Reading a nanobody interface on a SpoIIAA-like protein, one replacement at a time

The surface this nanobody covers is mostly greasy, with helix residues on one side and strand residues on the other, and a few acidic side chains at its edges and middle. The target is a SpoIIAA-like protein from Alphaproteobacteria, and the sequence used may be only one domain of it. The structures and the outcomes below are all computed, none measured, so whether any of these nanobodies really binds is unknown. Each variant is compared with the parent, meaning the best design so far, and a variant that does better becomes the next parent. Both chains are numbered sequentially from the first residue shown.

Target: MPITWGVDHDHRIVSATGSGVLTKTDFDGYLDELAAAATLSFGKIFHMDNCRLEMSKEDLVSIGARIRSHEVDQLMGRVAVVAASDELHEQAEKFNAKVLAARPLRVFRDVASAFAWLSDAPIDRAQFVNSRSMAR
Starting nanobody: EVQLVESGGGLVQPGGSLRLSCTASGMGYRILAMGWYRQAPGNQRELAATILSNGRTRYADSVKGRFTISRDKNTVYLQMNSLKPEDTAVYYCHLFVALPSRLLKSYWGQGTQVTVSS

Here is the predicted structure of the unmutated complex.
């Protein structure tokens, strides 16, 4: 599977790494595994430095709808994408712009900045967050 | 391999001060946070103070204004002032890292006793 991941339960963070070409099927499988492990509500660091996305607009809309369906039952955790290159930054921003999910997603150049941002999101406050304005 | 070397605990009177230090050794990881957790008898281990790699700090409410965390490279310090009997605990150095595999991992010190008693 081109997405590998591990969990830090003390910090409630999933650290995931994409490799090669990532499709909608790959992302759906990743979400299936997180759901089975009961980690959908955890913060996520997603490393993109060794991958690229191959997803249509329809794929992104479908992924967004799936994420929103999970939000009915639980708060989905923030996603911090780590992407060092401008090209990968652009891919992540396009993904975020099309997915239209309530959970925040931001793109960072390094893992330490990603972790710092996830550390600002207490679980209890995430349960009471109303709709947010779109990310810029 | 990662090792944590702690020092600085002991016995002090109420109102006294102690300074804890902890040095992380090893290579190949990226430090995300260093800090101190504490555990009093009969209680769960709780955060006392942590400092993130970007310099941001977090403190338990019970120690704010009295404890100051700082970091110099791979060494973290906890200056504990105006100590109270309720600060009596074993203090554990905590190192949180990203490994080369991109997995996240915590390392813990062996613990150092701090006792505040009249």
């Amino acid at each position: 599977m081109p997405i590998t991941w591990g969990v830090d339960h003390d910090h409630r963070i999933v650290s995931a790494t994409g490799s090669g070409v990532l499709t909608k099927t790959d992302f759906d499988g990743y979400l299936d595994e997180l759901a089975a492990a009961a980690t959908l509500s955890f913060g996520k660091i997603f490393h993109m430095d060794n991958c690229r996305l191959e997803m249509s607009k329809e794929d992104l809309v479908s992924i967004g709808a799936r994420i929103r369906s999970h939000e009915v039952d639980q708060l989905m955790g923030r996603v911090a994408v780590v992407a060092a290159s401008d090209e990968l930054h652009e891919q992540a921003e396009k993904f975020n712009a099309k997915v239209l999910a309530a959970r925040p997603l931001r793109v960072f150049r390094d893992v330490a900045s990603a972790f710092a941002w996830l550390s600002d999101a207490p679980i209890d406050r995430a349960q009471f967050v109303n709709s947010r304005s779109m990310a810029r | 391999e990662v090792q944590l070397v702690e020092s600085g605990g002991g016995l002090v009177q109420p109102g006294g001060s102690l300074r804890l230090s902890c040095t992380a050794s090893g290579m190949g990881y990226r430090i995300l946070a260093m800090g101190w957790y504490r555990q009093a008898p009969g209680n769960q281990r709780e955060l006392a103070a942590t400092i993130l790699s970007n310099g941001r700090t977090r403190y338990a409410d019970s120690v704010k204004g009295r404890f100051t965390i700082s970091r110099d490279k791979n060494t973290v310090y906890l200056q504990m002032n105006s100590l109270k009997p309720e600060d009596t605990a074993v203090y554990y150095c905590h190192l949180f890292v990203a490994l080369p595999s991109r997995l996240l991992k915590s390392y813990w010190g062996q613990g150092t006793q701090v006792t505040v008693s009249s």

In the starting model, CDR1 places Arg30 against Val111 of the target, with a salt bridge to Asp110, and Leu32 against Val111, Ala112 and Phe115. In CDR2, Leu52 rests on Ala116 and Arg56 forms a salt bridge with Asp120. CDR3 does the rest: Phe96 sits among Asp8, His11 and Phe115, Ala98 on Val111, Arg102 beside His47 with a backbone hydrogen bond to Ser15, and Leu104 over Asp8, Ile13 and Ser15.

The first variant has lysine in place of Arg30, methionine in place of Leu32, asparagine in place of Phe96 and valine in place of Leu103. The first three old residues make the contacts just described, while Leu103 only grazes Gly6 and Ser15. This variant is expected to be a far weaker binder, and the parent stays. The model finds no placement it trusts, so there are no new contacts to read. Asparagine is polar and lacks the aromatic ring that met Phe115, which may contribute, but four replacements together can't be separated.

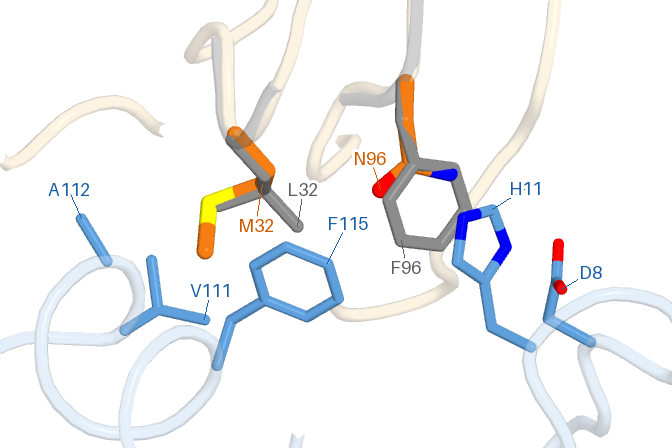
Asparagine in place of Phe96 and methionine in place of Leu32, laid onto the earlier design's pose, with target residues Asp8, His11, Val111, Ala112 and Phe115; old side chains are gray, new ones orange and the target's blue. Only one of the repeated predictions is pictured each time, with dashes for its possible hydrogen bonds; a bond that most other predictions lack is treated as absent in the text.

Next come tyrosine in place of Leu52, methionine in place of Ser53, glycine in place of Arg102 and threonine in place of Leu103. Leu52 rests on Ala116, Ser53 lightly brushes Ala112, Arg102 has its His47 and Ser15 contacts, and Leu103 is again peripheral. The result is a much poorer predicted binder, so the parent is unchanged. Again no reliable pose emerges. Glycine has no side chain to lay against His47, which is a possible factor, though the others may matter as much.

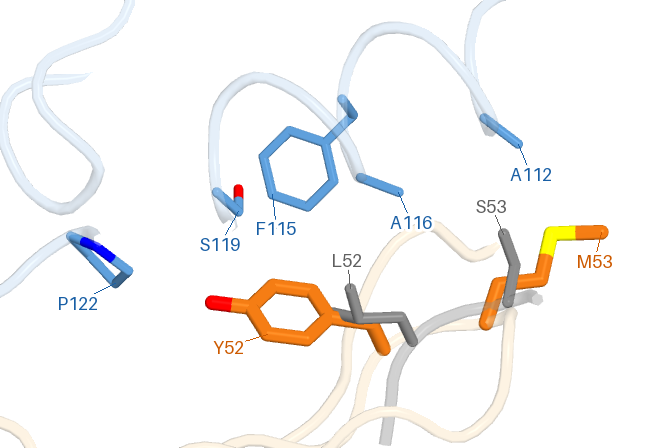
Tyrosine in place of Leu52 and methionine in place of Ser53, near target residues Ala112, Phe115, Ala116, Ser119 and Pro122.

Now a pair: isoleucine in place of Leu32, which touches Val111, Ala112 and Phe115, and tyrosine in place of Ser106, which has only slight contact with His11. Far weaker binding is expected, and the parent is kept. The model can't place this one with confidence either. Isoleucine is still hydrophobic, whereas tyrosine is much larger than serine, so crowding at 106 is a reasonable guess, not a demonstrated cause.

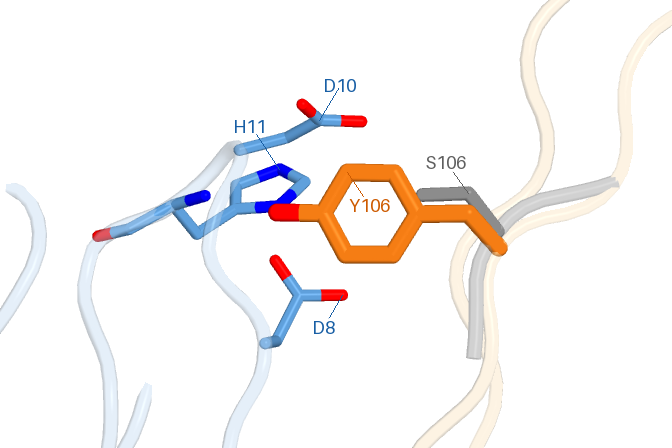
Tyrosine in place of Ser106, laid onto the earlier design's pose, with target residues Asp8, Asp10 and His11.

A single replacement follows: lysine in place of Arg102, the residue lying beside His47 while its backbone bonds to Ser15. This variant is a better predicted binder and becomes the parent, so Lys102 is carried forward. Both contacts remain, and Arg56 now also lies against Asp120. Lysine keeps the positive charge, which fits the preserved contacts, but they don't really explain the gain.

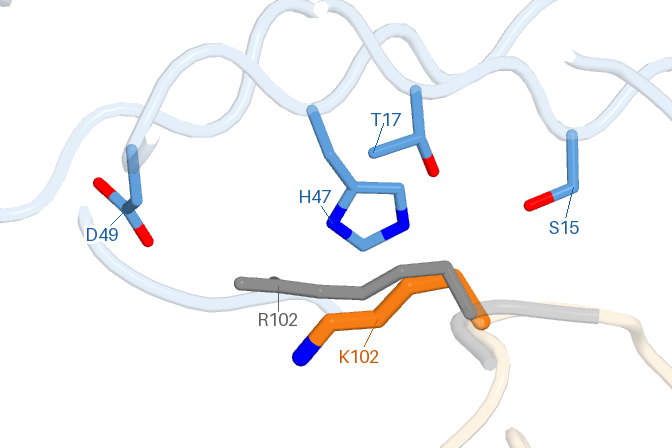
Lysine in place of Arg102, near target residues Ser15, Thr17, His47 and Asp49.

Another single replacement puts aspartate in place of Asn54, a CDR2 residue at the margin of Ala116. It is expected to be a weaker binder, by a plain rather than a large margin, and the parent stays. Aspartate touches Ala116 just as lightly, and Arg56 picks up contact with the same alanine. The contacts don't account for the loss; the obvious chemical difference is the added negative charge.

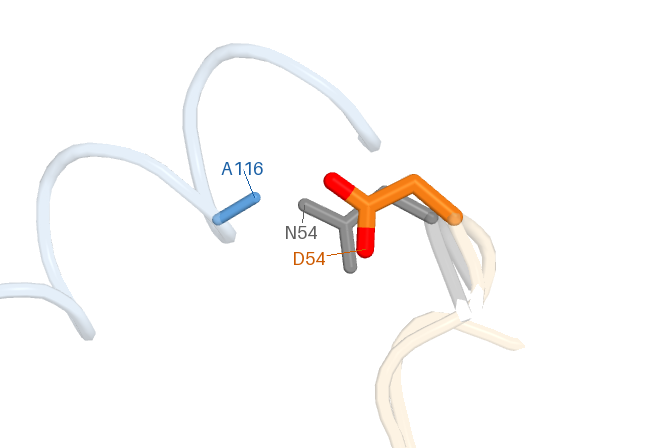
Aspartate in place of Asn54, near target residue Ala116.

CDR2 then changes at four places: tyrosine in place of Leu52, serine in place of Asn54, methionine in place of Arg56 and asparagine in place of Arg58. In the parent, Leu52 touches Phe115 and Ala116, Asn54 skims Ala116, Arg56 has its salt bridge with Asp120, and the side chain of Arg58 hydrogen-bonds to the backbone of Ser119. Predicted binding is far poorer, and nothing is carried forward. No dependable pose is available. Methionine is uncharged and can't form a salt bridge with Asp120, a likely cost, but not one this group isolates.

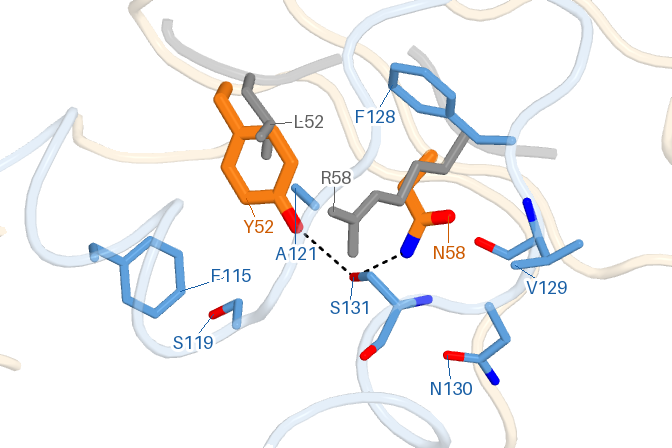
Tyrosine in place of Leu52 and asparagine in place of Arg58, near target residues Phe115, Ser119, Ala121, Phe128, Val129, Asn130 and Ser131.

What if the charge at 56 is kept? This variant has lysine in place of Arg56, the partner of Asp120, and lysine in place of Ser101, which lies at the fringe near Thr17. It is expected to be a far weaker binder, so the parent remains. The model gives no pose worth interpreting. Lysine is also positive, so lost charge at 56 can't be the reason, and the data don't say which replacement does the harm.

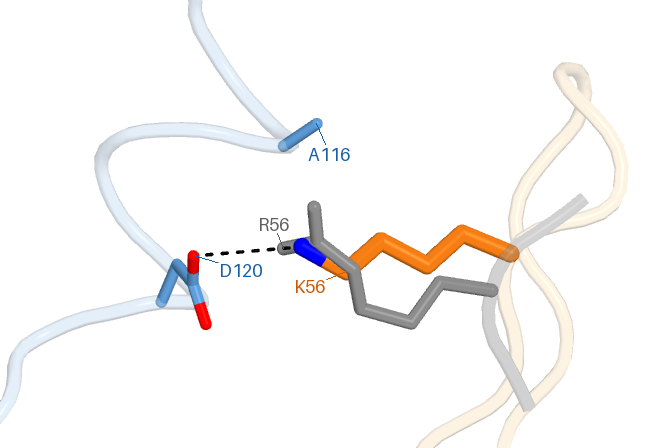
Lysine in place of Arg56, near target residues Ala116 and Asp120.

Back in CDR3, arginine returns in place of Lys102, and phenylalanine stands in place of Leu104. Lys102 has its His47 and Ser15 contacts; Leu104 covers Asp8, Ile13 and Ser15. The outcome is a much poorer predicted binder, and the parent keeps both old residues. Arg102 restores its familiar contacts, and Phe104 keeps those of leucine while adding Ile45. Since arginine at 102 is simply the starting residue, phenylalanine's larger size probably accounts for much of the drop, though the contacts don't show how.

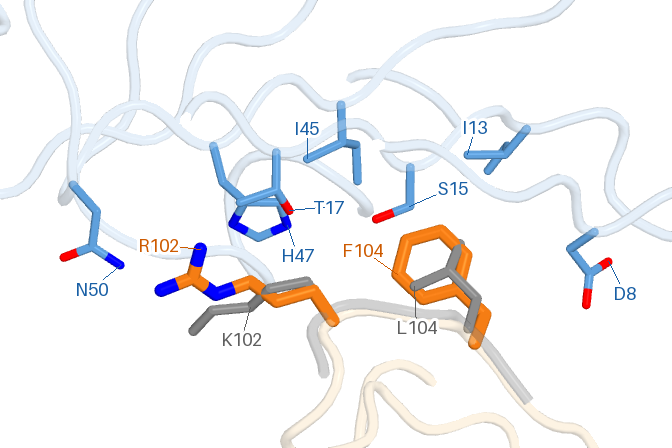
Phenylalanine in place of Leu104 and arginine in place of Lys102, near target residues Asp8, Ile13, Ser15, Thr17, Ile45, His47 and Asn50.

The following variant carries glycine in place of Ser53, arginine in place of Tyr59, tyrosine in place of Phe96 and isoleucine in place of Ala98. Ser53 just reaches Ala112, Tyr59 has no steady contact, Phe96 sits among Asp8, His11 and Phe115, and Ala98 touches Val111. This is a better predicted binder, and all four replacements go into the new parent. Tyr96 keeps the old contacts, adds Phe128 and hydrogen-bonds to Asp8, while Ile98 stays on Val111. The pose shifts: Arg45 of the framework reaches Met134, while Leu32 loses Ala112, Arg56 loses some contact with Asp120, and Leu104 leaves Asp8. Tyrosine's added polar group beside Asp8 is a plausible help, but the four can't be ranked.

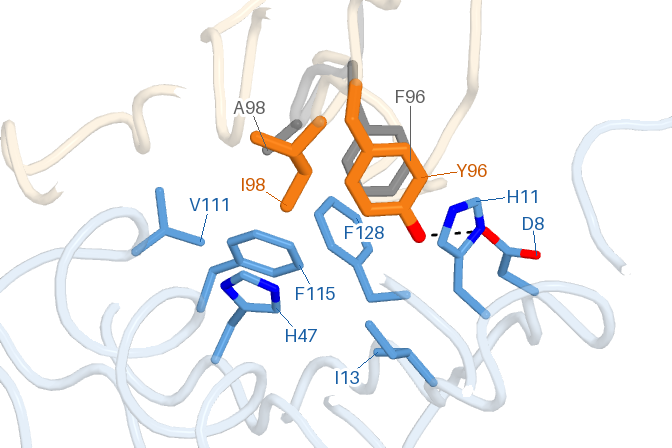
Tyrosine in place of Phe96 and isoleucine in place of Ala98, near target residues Asp8, His11, Ile13, His47, Val111, Phe115 and Phe128.

On this new parent, isoleucine in place of Leu32 and tyrosine in place of Ser106 appear together again. Leu32 now touches Val111 and Phe115, and Ser106 still only skirts His11. Once more the variant is expected to be a far weaker binder, and the parent holds. There is still no trustworthy placement. The pair fails on both backgrounds, which fits the idea of crowding by tyrosine without ruling out isoleucine.

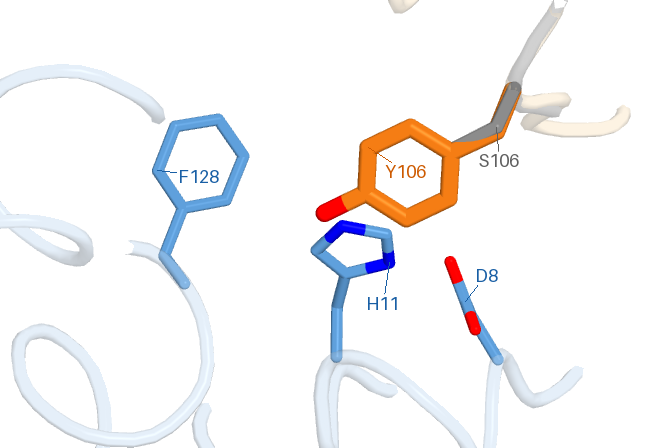
Tyrosine in place of Ser106, laid onto the earlier design's pose, with target residues Asp8, His11 and Phe128.

Two acidic residues come in next: glutamate in place of Arg30, which in this parent touches Val111, and aspartate in place of Ser106, at the edge of His11. The variant is predicted to be the better binder, and both replacements are carried forward. Glu30 still lies on Val111, but Asp106 ends up near Asp8, where like charges should repel. The contacts therefore don't explain the gain, nor which replacement brings it.

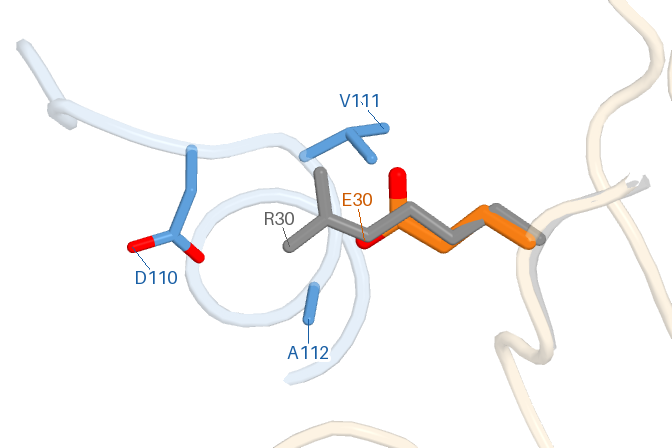
Glutamate in place of Arg30, near target residues Asp110, Val111 and Ala112.

A broader change has lysine in place of Arg56, arginine in place of Tyr96, phenylalanine in place of Ile98 and threonine in place of Leu104. The old residues supply the Asp120 salt bridge, the Asp8 hydrogen bond with its His11 and Phe115 contacts, the Val111 contact and the Ile13 contact, respectively. Expected binding is far weaker, and the parent is untouched. The interface can't be modelled with confidence. Threonine is smaller and more polar than leucine, a poor match for Ile13, and arginine lacks an aromatic ring; either could contribute.

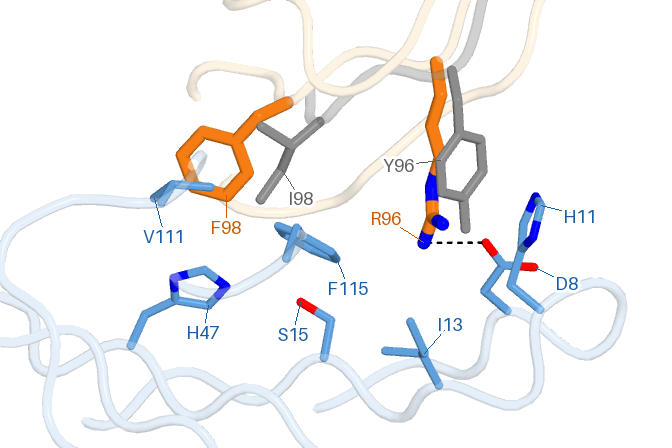
Arginine in place of Tyr96 and phenylalanine in place of Ile98, near target residues Asp8, His11, Ile13, Ser15, His47, Val111 and Phe115.

If like charges sit close together at 106, does reversing one help? Here arginine stands in place of Asp106, the neighbour of Asp8, with nothing else changed. It turns out a much poorer predicted binder, and Asp106 stays. Yet Arg106 is modelled with salt bridges to Asp8 and Asp10 and a hydrogen bond to His11. By contacts alone it looks improved, so they don't explain the result.

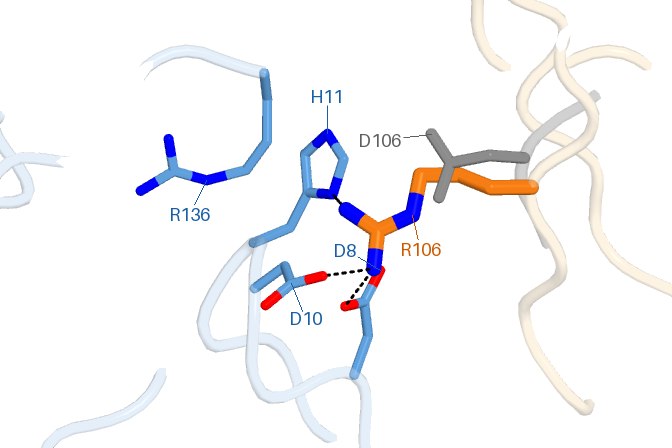
Arginine in place of Asp106, near target residues Asp8, Asp10, His11 and Arg136.

Another lone replacement is methionine in place of Ile98, the residue resting on Val111. Predicted binding is about the same, so the parent keeps isoleucine. Met98 spreads over Ile45, His47 and Val111, and Leu104 regains Asp8. Both side chains are hydrophobic, which probably explains why the swap is tolerated.

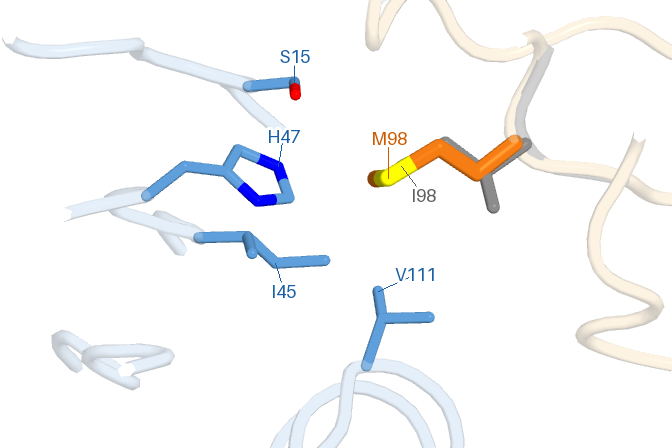
Methionine in place of Ile98, near target residues Ser15, Ile45, His47 and Val111.

Glutamate in place of Tyr96 now pairs with asparagine in place of Asp106. Tyr96 holds its hydrogen bond to Asp8 and its contacts with His11 and Phe115; Asp106 sits near Asp8. The variant is expected to bind far more weakly, and the parent remains. No firm pose results. Glutamate loses the aromatic ring and brings a negative charge towards Asp8, a likely problem, though asparagine's share is unknown.

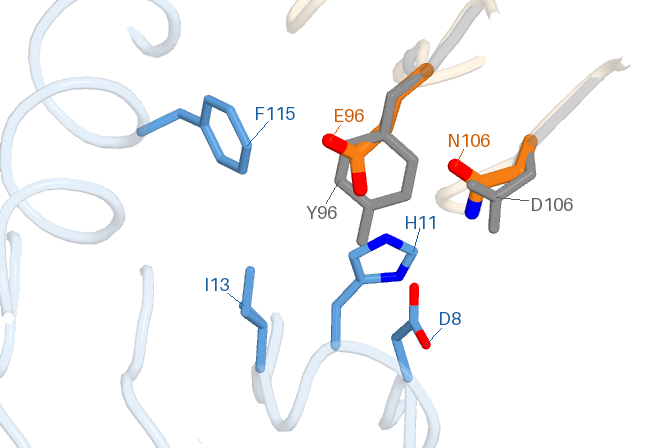
Glutamate in place of Tyr96 and asparagine in place of Asp106, laid onto the earlier design's pose, with target residues Asp8, His11, Ile13 and Phe115.

Finally, phenylalanine stands in place of Tyr96 and glycine in place of Lys102. The first old residue bonds to Asp8 and touches His11 and Phe115; the second lies on His47 and bonds through its backbone to Ser15. This is a far poorer predicted binder, and neither replacement is kept. Phe96 retains the contacts but not the hydrogen bond, Gly102 retains the backbone bond but not His47, and Leu104 touches Asp8. Losing both side-chain interactions is a sensible explanation, with the shares unresolved.

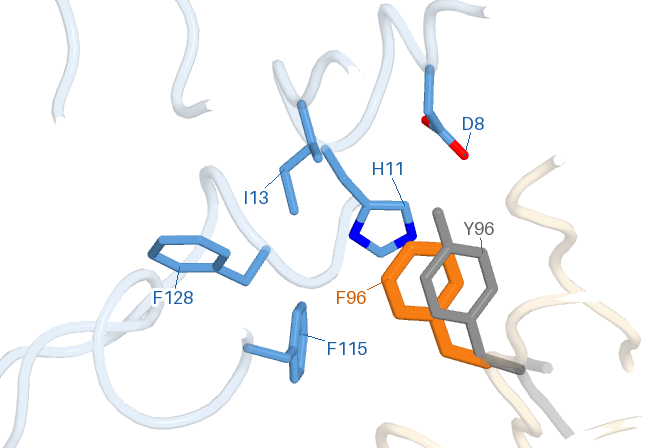
Phenylalanine in place of Tyr96, near target residues Asp8, His11, Ile13, Phe115 and Phe128.

The best design overall is thus the parent that gained Glu30 and Asp106, on top of Lys102, Gly53, Arg59, Tyr96 and Ile98. It is expected to be a far stronger binder than the starting nanobody, with a confidently modelled interface.

Best nanobody: EVQLVESGGGLVQPGGSLRLSCTASGMGYEILAMGWYRQAPGNQRELAATILGNGRTRRADSVKGRFTISRDKNTVYLQMNSLKPEDTAVYYCHLYVILPSKLLKDYWGQGTQVTVSS

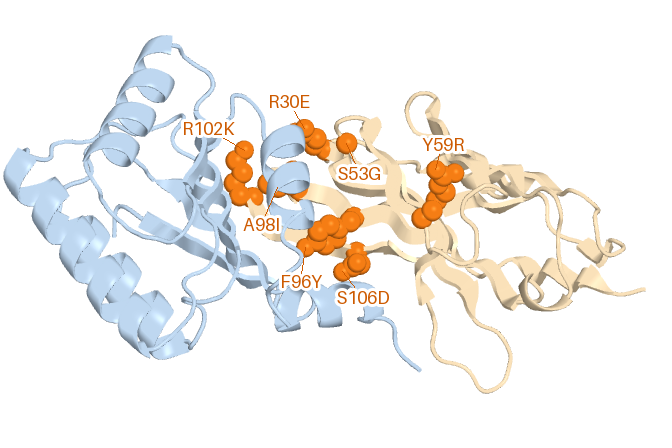
The whole final complex, with the target pale blue, the binder pale orange and the side chains that differ from the start shown as orange spheres.

So what does this target want? The predictions favor an aromatic residue at 96, best as tyrosine, among Asp8, His11 and Phe115; asparagine, arginine and glutamate appear there only in variants that do much worse. Position 98 wants a hydrophobic side chain against Val111, with isoleucine and methionine about equal. Leucine is the safe choice at 104, near Ile13, and also at 32 and 52, near Val111, Phe115 and Ala116, although the alternatives at 32 and 52 were only seen in groups. At 102, lysine beats arginine, and glycine is best avoided. Keep Arg56 opposite Asp120, since neither lysine nor methionine appears there in a successful group, and prefer asparagine to aspartate at 54. Position 30 tolerates glutamate on Val111. At 106, aspartate is favored and arginine clearly is not, for reasons the contacts leave open. That is the caution to remember: a longer list of attractive contacts doesn't guarantee a better predicted binder.